Mutations in a minibinder directed at a metalloprotease

A tryptophan on a helix of the target metalloprotease stood out at this site, flanked by glutamates and lying near a tyrosine and a glycine-rich loop. The binder was a 63-residue helical miniprotein. Nothing was measured in a laboratory: the structures and the effect of each mutation were computed by a model.

Target sequence: MTGGQGGSGGSAGGQAGGGSEVKLDTVIEYGDNDALEDWEIEEQEYKMEQMPLHLRRRLALTNLRIFVADQAVNSPGWKDFMDDRGITPDTKIADGRPYGTLSFYAPDRREIYISVHTPGGSVNVYVHEMAHAVDYQWQNNGKWISEDPDWIDLHTKYVLNNPLILAYYRGGPSGTNAVAGRKELFAEGFAVFNKGGRDSLVKWVHSAEAADAMIAIWKKYGVVK

Starting binder sequence: QVDIDDEDEVIDLYRQEGGRAAQRELYKQFRAQGLTAKEAFKAADEIEDKARENGIDDDDVSI

Folding the sequences together gives this model.
């Protein structure tokens, strides 16, 4: 399940660990309930570790926090998130799904929320949400990589009018917001590429030209080596 | 116990039990075969990828 996109660009605090202990890797902060079994906890750690280490290190250094529970509503950060946004667990994103059961990245807070028990369609929800964080936090200057004119051009040219691609990646949860669509393309496209390489990305985006353009941009920014 | 070498049984596991239960069962079987936790999740993940390619619904796979 891919999460929604929140907030405007900007630096938000809220880092667990840091300073001299040297948080050189991302860390999952689990909810305080017994709803997750031991194998589920091991699964979450495995899935997060599929994100390349150099990306996880940059995200840790730029104060990403990752909250994980059976549902986002039970995560450690949830109350502060609700209070900050003026929402409830039943507040819905544009596709009708309630926040309390989603997995998502909140850029203004630099927080990821994972709902383990409401699975979505992402090949790896951790890589997907952390790729949203890479999109926003890599440059650490309030700008998204997916705002690069070359990313806008590839999305317009190869994705926006391609009926073989889900509306979610064309126009986000509403299907009609190209800004959101470009961010979702960035996140799940990276997750697909990270897992299965160029061949998987070509199949997923239905275009060798689009896949190569996406890879070129990730290389331009040093996200992909 | 599902025969992990029988593609039809694996696909049926996903369709009948849902993605989370299927992954739990595959994980348990791989651990029983002596794989480490990382090896078991990797193997189960590869099976899920093949099941996804063979037309199980996205709602039937784990994240």
């Amino acid at each position: 399940m891919t999460g929604g996109q929140g907030g405007s660009g900007g630096s938000a605090g809220g880092q667990a660990g840091g300073g001299s202990e040297v948080k050189l890797d991302t860390v999952i902060e689990y909810g305080d309930n017994d709803a997750l079994e031991d194998w589920e906890i091991e699964e979450q750690e495995y899935k997060m570790e599929q994100m390349p280490l150099h990306l996880r290190r940059r995200l840790a250094l730029t104060n990403l926090r990752i909250f994980v529970a059976d549902q986002a509503v039970n995560s450690p950060g949830w109350k502060d998130f609700m209070d900050d946004r003026g929402i409830t667990p039943d507040t819905k994103i544009a596709d009708g799904r309630p926040y309390g059961t989603l997995s998502f990245y909140a850029p203004d807070r630099r927080e990821i929320y994972i709902s383990v028990h409401t699975p979505g369609g992402s090949v790896n929800v951790y890589v997907h949400e952390m790729a949203h964080a890479v999109d926003y936090q890599w440059q650490n200057n309030g700008k998204w990589i997916s705002e690069d004119p070359d990313w806008i051009d590839l999305h317009t040219k190869y994705v926006l009018n391609n009926p073989l691609i889900l509306a979610y990646y064309r126009g986000g949860p509403s299907g009609t917001n190209a800004v959101a669509g470009r961010k979702e393309l960035f996140a799940e496209g990276f997750a697909v590429f990270n897992k299965g390489g160029r061949d998987s990305l070509v199949k997923w985006v239905h275009s060798a030209e689009a896949a190569d353009a996406m890879i070129a941009i990730w290389k331009k920014y040093g996200v992909v080596k | 116990q599902v025969d992990i070498d029988d593609e039809d049984e694996v696909i049926d596991l996903y369709r009948q039990e849902g993605g989370r239960a299927a992954q739990r069962e595959l994980y348990k079987q791989f651990r029983a075969q002596g794989l480490t936790a990382k090896e078991a999740f990797k193997a189960a993940d590869e099976i899920e990828d093949k099941a996804r390619e063979n037309g199980i619904d996205d709602d039937d796979v784990s994240i």

Initially, Arg24 and Tyr27 from the binder's second helix and Phe41 from its third lay against the target's Trp39. The binder's Arg20 and Arg24 paired with target glutamates, and its Asp45 and Asp49 with the target's Lys195. All mutations below were in the binder, and each design was built from, and compared with, the best design so far.

Lys28Phe replaced a second-helix lysine that had no stable contact with the target. The design ranked higher. Phe28 lay against the target's Trp39, probably helping to bury the broad indole ring, and the mutation was carried forward.

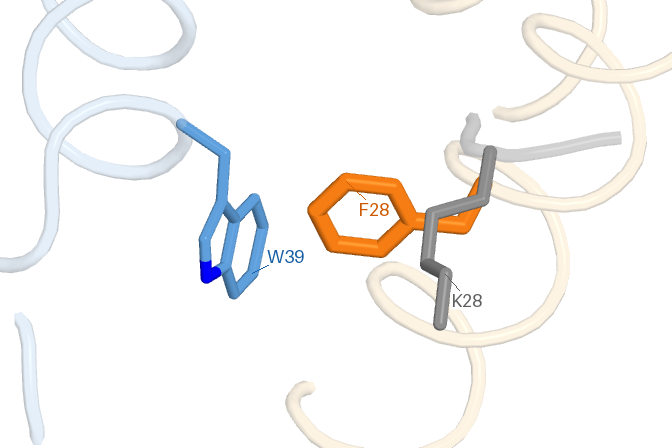
Lys28Phe beside target Trp39, with the old side chain gray, the new one orange and target residues blue, as in all close-ups. Dashes in these pictures mark polar contacts in a single prediction; the text goes by what most predictions agree on, which may be fewer bonds.

Arg20Ala was combined with Asp58His. Arg20 had formed salt bridges with the target's Glu40 and Glu43, hydrogen-bonded to the Val116 backbone and rested against His117 and Pro119; Asp58, in the binder's tail, had only grazed the target's Gly121. The pair was predicted to weaken binding. Ala20 merely brushed Pro119, His58 found no lasting partner, and the binder's Asp60 lost a backbone hydrogen bond to Gly121. Losing the arginine's charge and reach was the likelier cause.

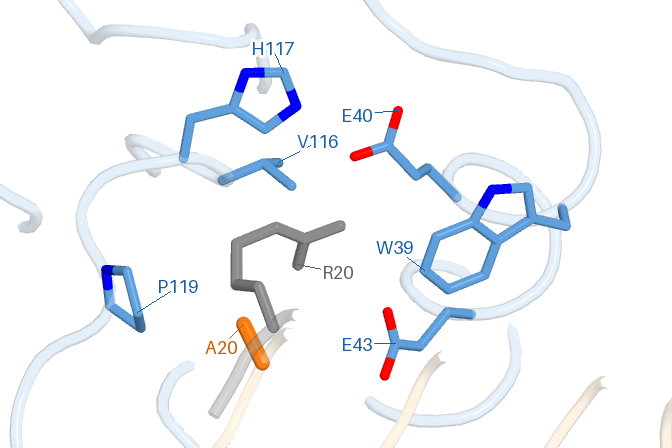
Arg20Ala with target Trp39, Glu40, Glu43, Val116, His117 and Pro119.

Ala37Ile and Val61Phe altered a third-helix alanine at the edge of the target's Glu42 and a tail valine that touched the target's Tyr168 and Tyr169 and made a backbone hydrogen bond to Arg97. The ranking was essentially unchanged, and neither was kept. Ile37 packed against Glu42, but Phe61 held no contact, and the binder lost hydrogen bonds from Tyr27, Asp60 and Ile63. Gains and losses may have cancelled, or these contacts may have mattered little.

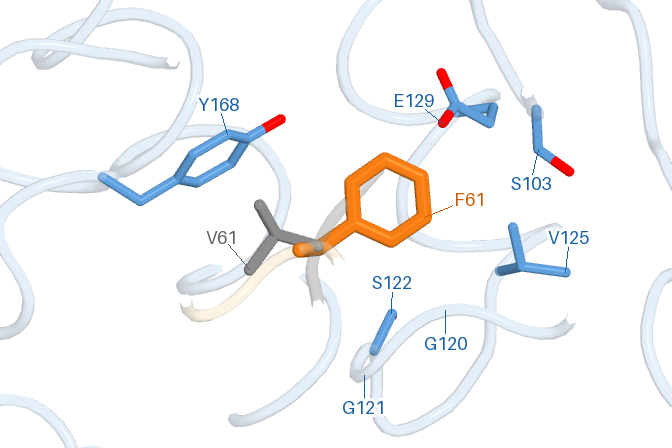
Val61Phe with target residues including Gly120, Gly121, Ser122 and Tyr168.

Arg20Ser, together with Asp58His, changed the arginine that bridged the target's Glu40 and Glu43 and the aspartate near its Gly121. By the model, this design was far less likely to bind, and it could not be placed reliably. It differed from the alanine version only at position 20. Neither small residue could replace the salt bridges, and serine's weaker helix preference may have added to the cost.

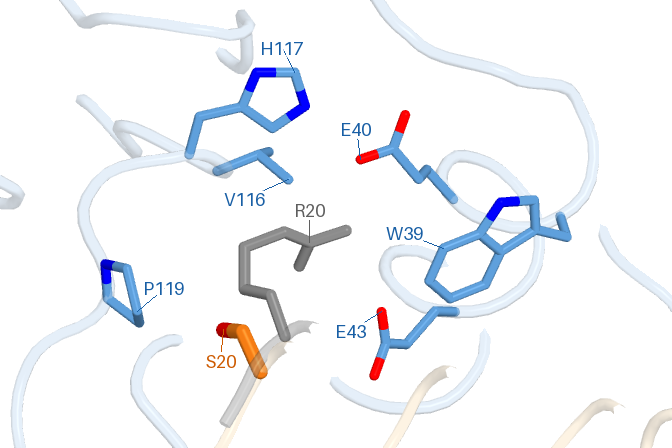
Arg20Ser with target Trp39, Glu40, Glu43, Val116, His117 and Pro119.

Arg20Thr changed the same arginine, while Asp49Ala removed a third-helix salt bridge to the target's Lys195. Predicted binding was severely impaired, leaving no trustworthy arrangement of the complex. Charge pairs on both helices had probably gone at once, although the share of each was unknown.

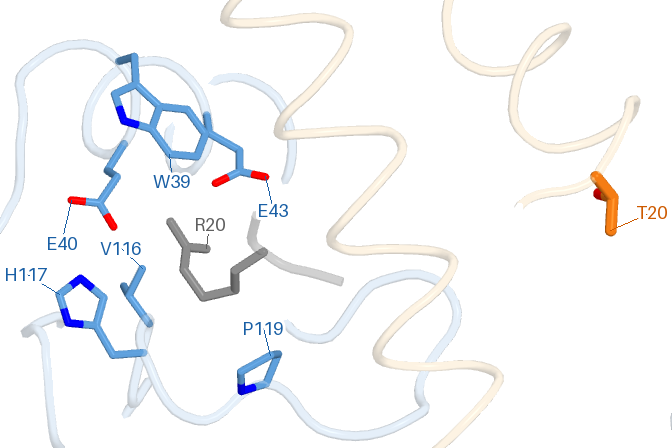
Arg20Thr, laid onto the earlier design's pose, with target Trp39, Glu40, Glu43, Val116, His117 and Pro119.

In Gln23Lys with Ile63Gln, the second-helix glutamine had hardly reached the target's Glu43, and the terminal isoleucine had touched the target's Ile93 and made a backbone hydrogen bond to Tyr168. Binding was predicted to strengthen, and both mutations were retained. Lys23 lay along the target's Trp39 and paired with Glu43, despite the like charge of Lys47 nearby. Gln63 had no settled contact, and the binder's Asp45 lost its bridge to Lys195, among other losses. The lysine's new contacts offered the readier explanation, but it was not tested alone.

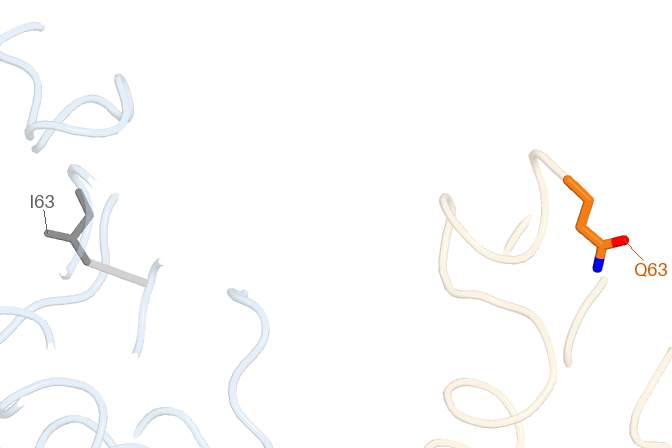
Ile63Gln, with the old binder laid onto the new pose and no target residue near enough to be drawn.

Lys23Glu and Arg24Lys changed neighbors that both lay on the target's Trp39, the first paired with its Glu43 and the second with its Glu37. This design ranked lower. Lys24 preserved both of the arginine's interactions, whereas Glu23 left Trp39 and set a negative charge beside Glu43. The binder shifted and its Arg20 changed partners. Repulsion and lost packing at position 23 seemed the more plausible causes.

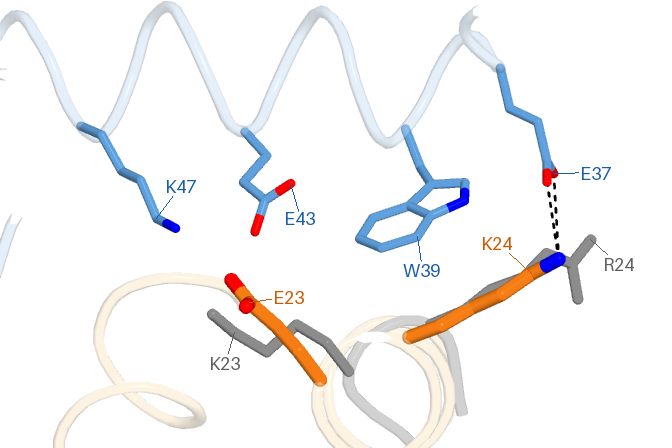
Lys23Glu and Arg24Lys with target Glu37, Trp39, Glu43 and Lys47.

Arg24Ile, on its own, replaced the arginine that spanned the target's Trp39 and Glu37. It was predicted to weaken binding greatly, and the model found no dependable binding mode. A short, branched hydrocarbon presumably could not substitute for a long chain that both covered the ring and delivered a positive charge to the glutamate.

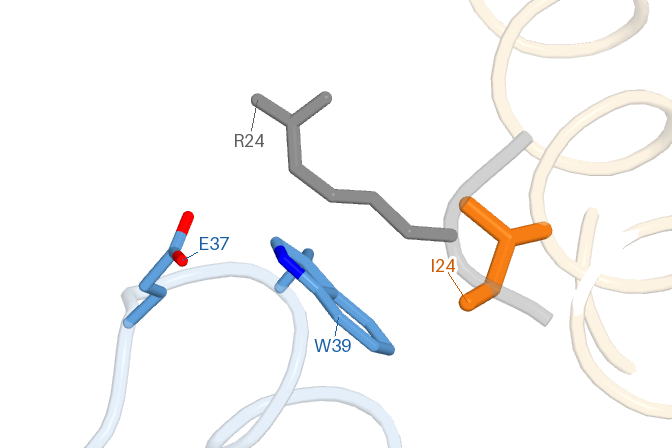
Arg24Ile with target Glu37 and Trp39.

Tyr27Trp enlarged a residue that rested on the target's Trp39 and hydrogen-bonded to its Glu42. The model judged the design less likely to bind. Trp27 still met Trp39 but made no bond to Glu42, suggesting that tyrosine's size and hydroxyl suited this spot better than extra aromatic surface did.

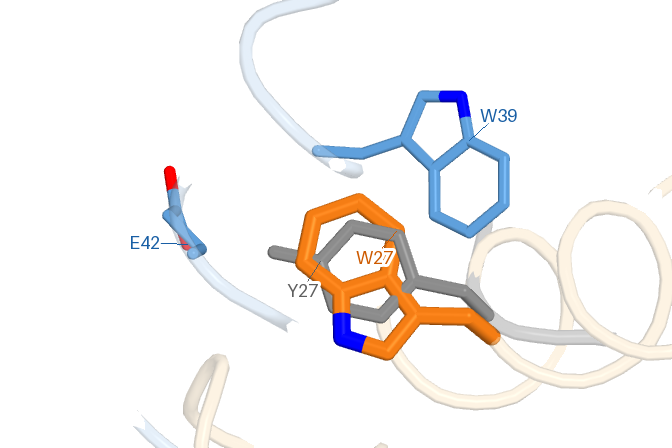
Tyr27Trp with target Trp39 and Glu42.

Lys23Gln and Tyr27Leu changed two residues lying on the target's Trp39, which also engaged its Glu43 and Glu42, respectively. The design ranked far lower. Gln23 scarcely reached Glu43, and Leu27 touched Trp39 without bonding to Glu42. The binder moved, regaining contacts with the target's Lys195 but drawing its own Phe41 off Trp39. Poorer coverage of the tryptophan and the lost polar contacts probably outweighed that gain.

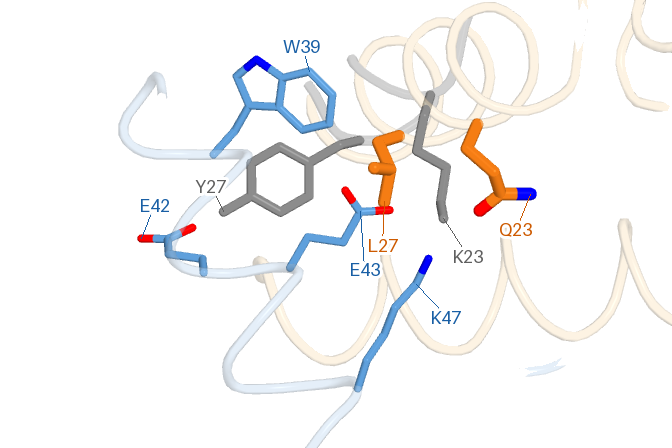
Tyr27Leu and Lys23Gln with target Trp39, Glu42, Glu43 and Lys47.

Gly19Arg added a side chain at a second-helix position with no persistent target contact. Predicted binding stayed about the same, and the mutation was not adopted. Arg19 reached the target's Pro119 and hydrogen-bonded to the Gly120 backbone, and the binder's Arg52 gained a bond to Gly121. These contacts may only have offset the cost of ordering flexible side chains.

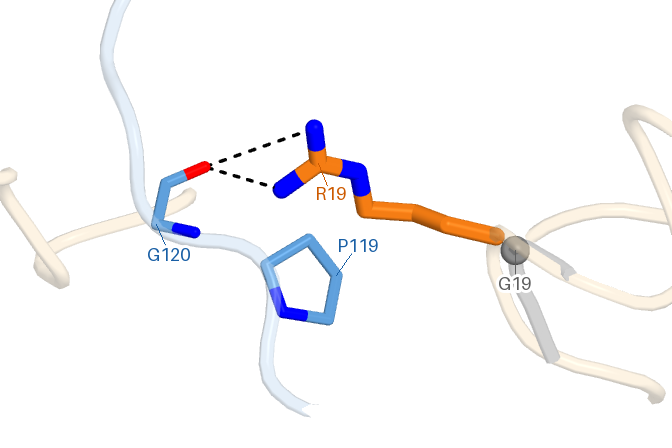
Gly19Arg with target Pro119 and Gly120.

Arg20Phe was paired with Asp49Glu. In the best design so far, Arg20 bridged the target's Glu37 and Glu40, touched Trp39 and hydrogen-bonded to His117, while Asp49 paired with the target's Lys195. The mutations were predicted to impair binding sharply, and no reliable complex emerged. Because Glu49 kept its charge, suspicion fell mainly on Phe20, which offered bulk but no charge to an acidic patch.

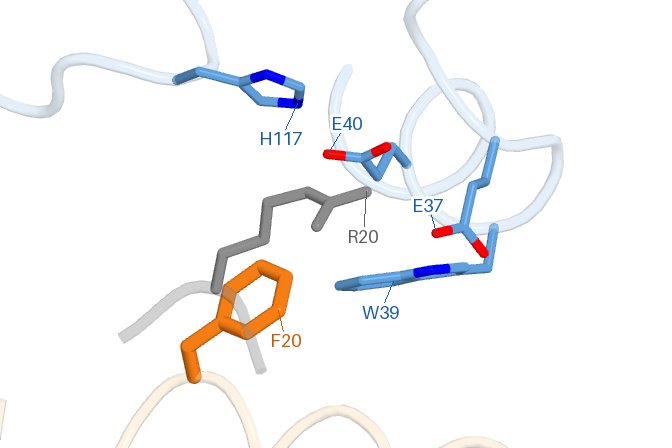
Arg20Phe with target Glu37, Trp39, Glu40 and His117.

Lys23His and Lys42Trp replaced the lysine engaging the target's Trp39 and Glu43 and a third-helix lysine that just skimmed its Tyr46. By the model, binding became much less likely. His23 hydrogen-bonded to Glu43 but no longer covered Trp39, Trp42 still only skimmed Tyr46, and the binder's Arg20 lost packing against Glu40. Uncovering Trp39 may have contributed, though the bulky Trp42 could also have been responsible.

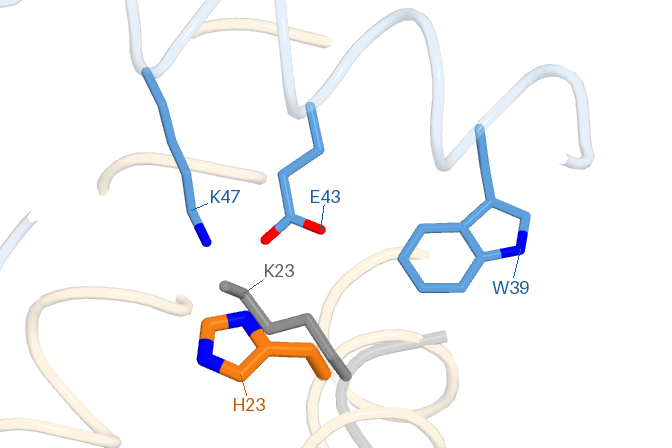
Lys23His with target Trp39, Glu43 and Lys47.

Phe28His exchanged the ring that lay against the target's Trp39 for a smaller, more polar one. The design ranked lower. His28 still touched Trp39, so the contacts alone did not explain the drop; a more hydrophobic ring probably made the better partner.

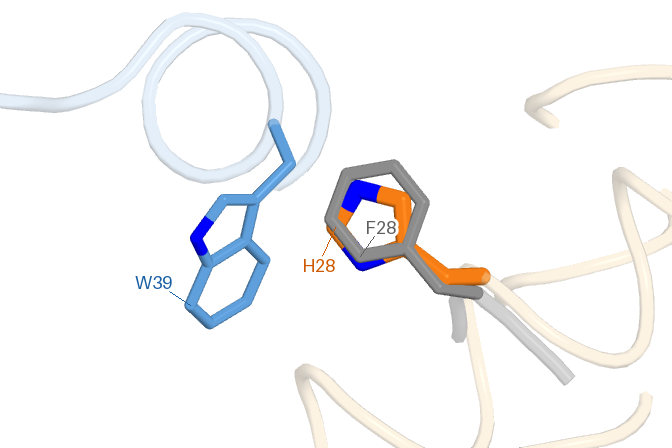
Phe28His with target Trp39.

Lys23Met and Lys38Ala each removed a salt bridge. Lys23 had paired with the target's Glu43 while lying on Trp39 near Lys47, and Lys38, on the third helix, had paired with the target's Glu49 while touching Tyr46. The combination was predicted to improve binding and became the best design so far. Met23 stayed on Trp39 and Ala38 on Tyr46, while the binder's Arg20 took up Glu43 and Pro119 and eased away from Glu40 and His117. Methionine may have supplied the useful packing without a charge to bury, although the mutations were not separated.

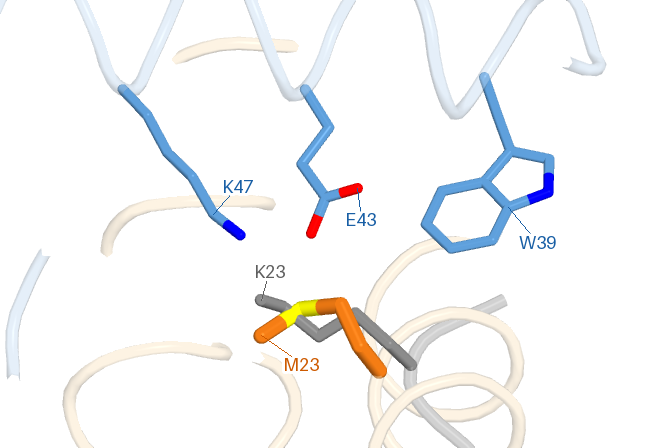
Lys23Met with target Trp39, Glu43 and Lys47.

Arg15Glu reversed a first-helix charge that had no regular target contact, and Met23Lys replaced the methionine on the target's Trp39. The ranking fell steeply. Lys23 recovered its earlier contacts and Glu15 made none, while the binder's Arg20, Asp45 and Arg52 let go of the target's Pro119, Lys195 and Gly121, respectively. Lysine had been acceptable at position 23 before, so Glu15 may have contributed by making the binder more negative toward an acidic site.

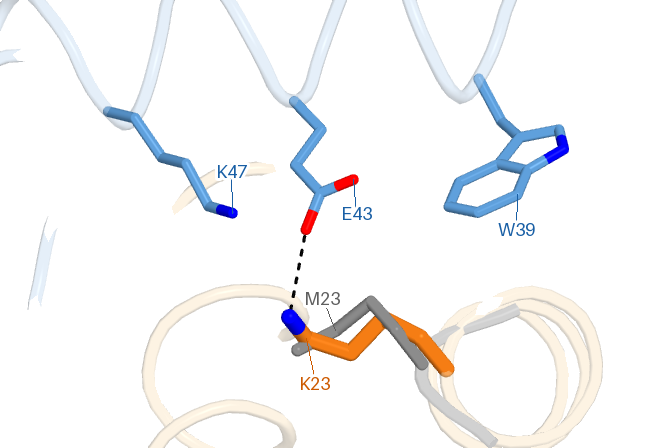
Met23Lys with target Trp39, Glu43 and Lys47.

Ala37Ser added a hydroxyl to the alanine at the fringe of the target's Glu42. The model saw no appreciable change in binding, and the alanine was kept. Ser37 hydrogen-bonded to Glu42, but the binder's Arg31 lost its salt bridge to that glutamate, apparently an even exchange.

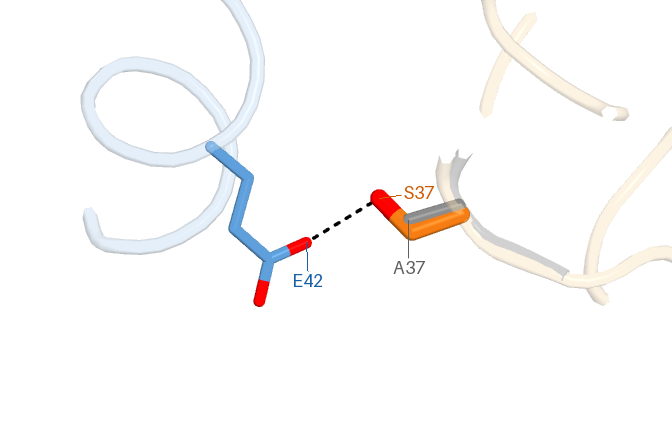
Ala37Ser with target Glu42.

Ala44Ile and Ser62Arg changed a third-helix residue without a consistent target contact and a tail serine lightly touching the target's Lys47 and Pro119. Binding was predicted to weaken. Ile44 still made no contact, and Arg62 lay against the target's Tyr168. The binder's Arg52 lost its hydrogen bonds to the Gly121 and Ser122 backbone and sat near the like-charged Lys195, which may have outweighed new packing by Met23 and Ala37.

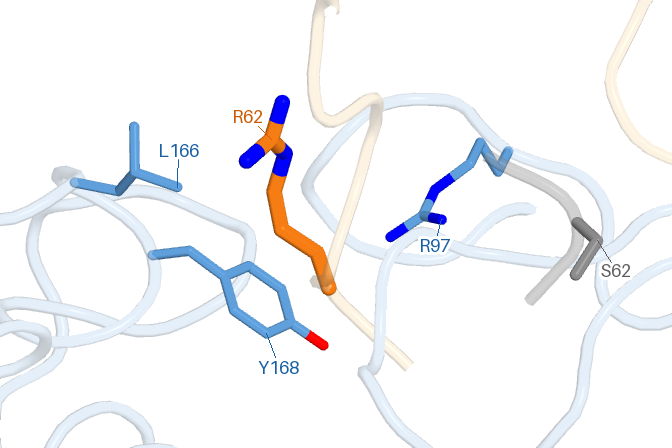
Ser62Arg, with the old binder laid onto the new pose, beside target Arg97, Leu166 and Tyr168.

The best design overall carried Gln23Met, Lys28Phe, Lys38Ala and Ile63Gln. It ranked far higher than the starting binder, and its interface was predicted with confidence.

Final binder sequence: QVDIDDEDEVIDLYRQEGGRAAMRELYFQFRAQGLTAAEAFKAADEIEDKARENGIDDDDVSQ

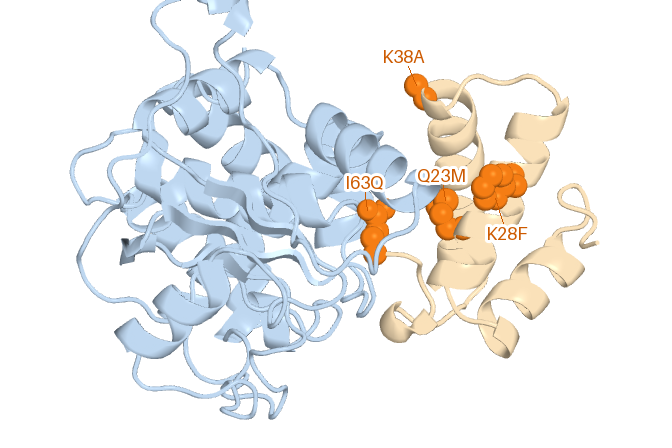
The final complex, with the target pale blue, the binder pale orange and side chains that differ from the start as orange spheres.

The predictions favored a binder that enclosed the target's Trp39 with Met23, Arg24, Tyr27, Phe28 and Phe41. Position 28 did best with a hydrophobic ring, position 27 with a tyrosine that also reached the target's Glu42, and position 23, judged only from paired mutations, with a long, flexible chain. Around this core they favored positive charges facing the target's glutamates: Arg20 toward Glu40 and Glu43, Arg24 toward Glu37, and Arg31 toward Glu42. Alanine sufficed at position 38 against the target's Tyr46.

On the other flank, the binder's Asp45 and Asp49 paired with the target's Lys195, and Arg52 bonded to the backbone of the glycine-rich loop, though none was tested alone. Gln63 also met that loop in the final model, but the tail's contacts varied too much to rely on. The predictions argued against uncharged residues at positions 20 and 24, against replacing Tyr27 or Phe28 and, more tentatively, against added negative charge near the acidic helix. Extra contacts from positions 19 and 37 brought no predicted benefit.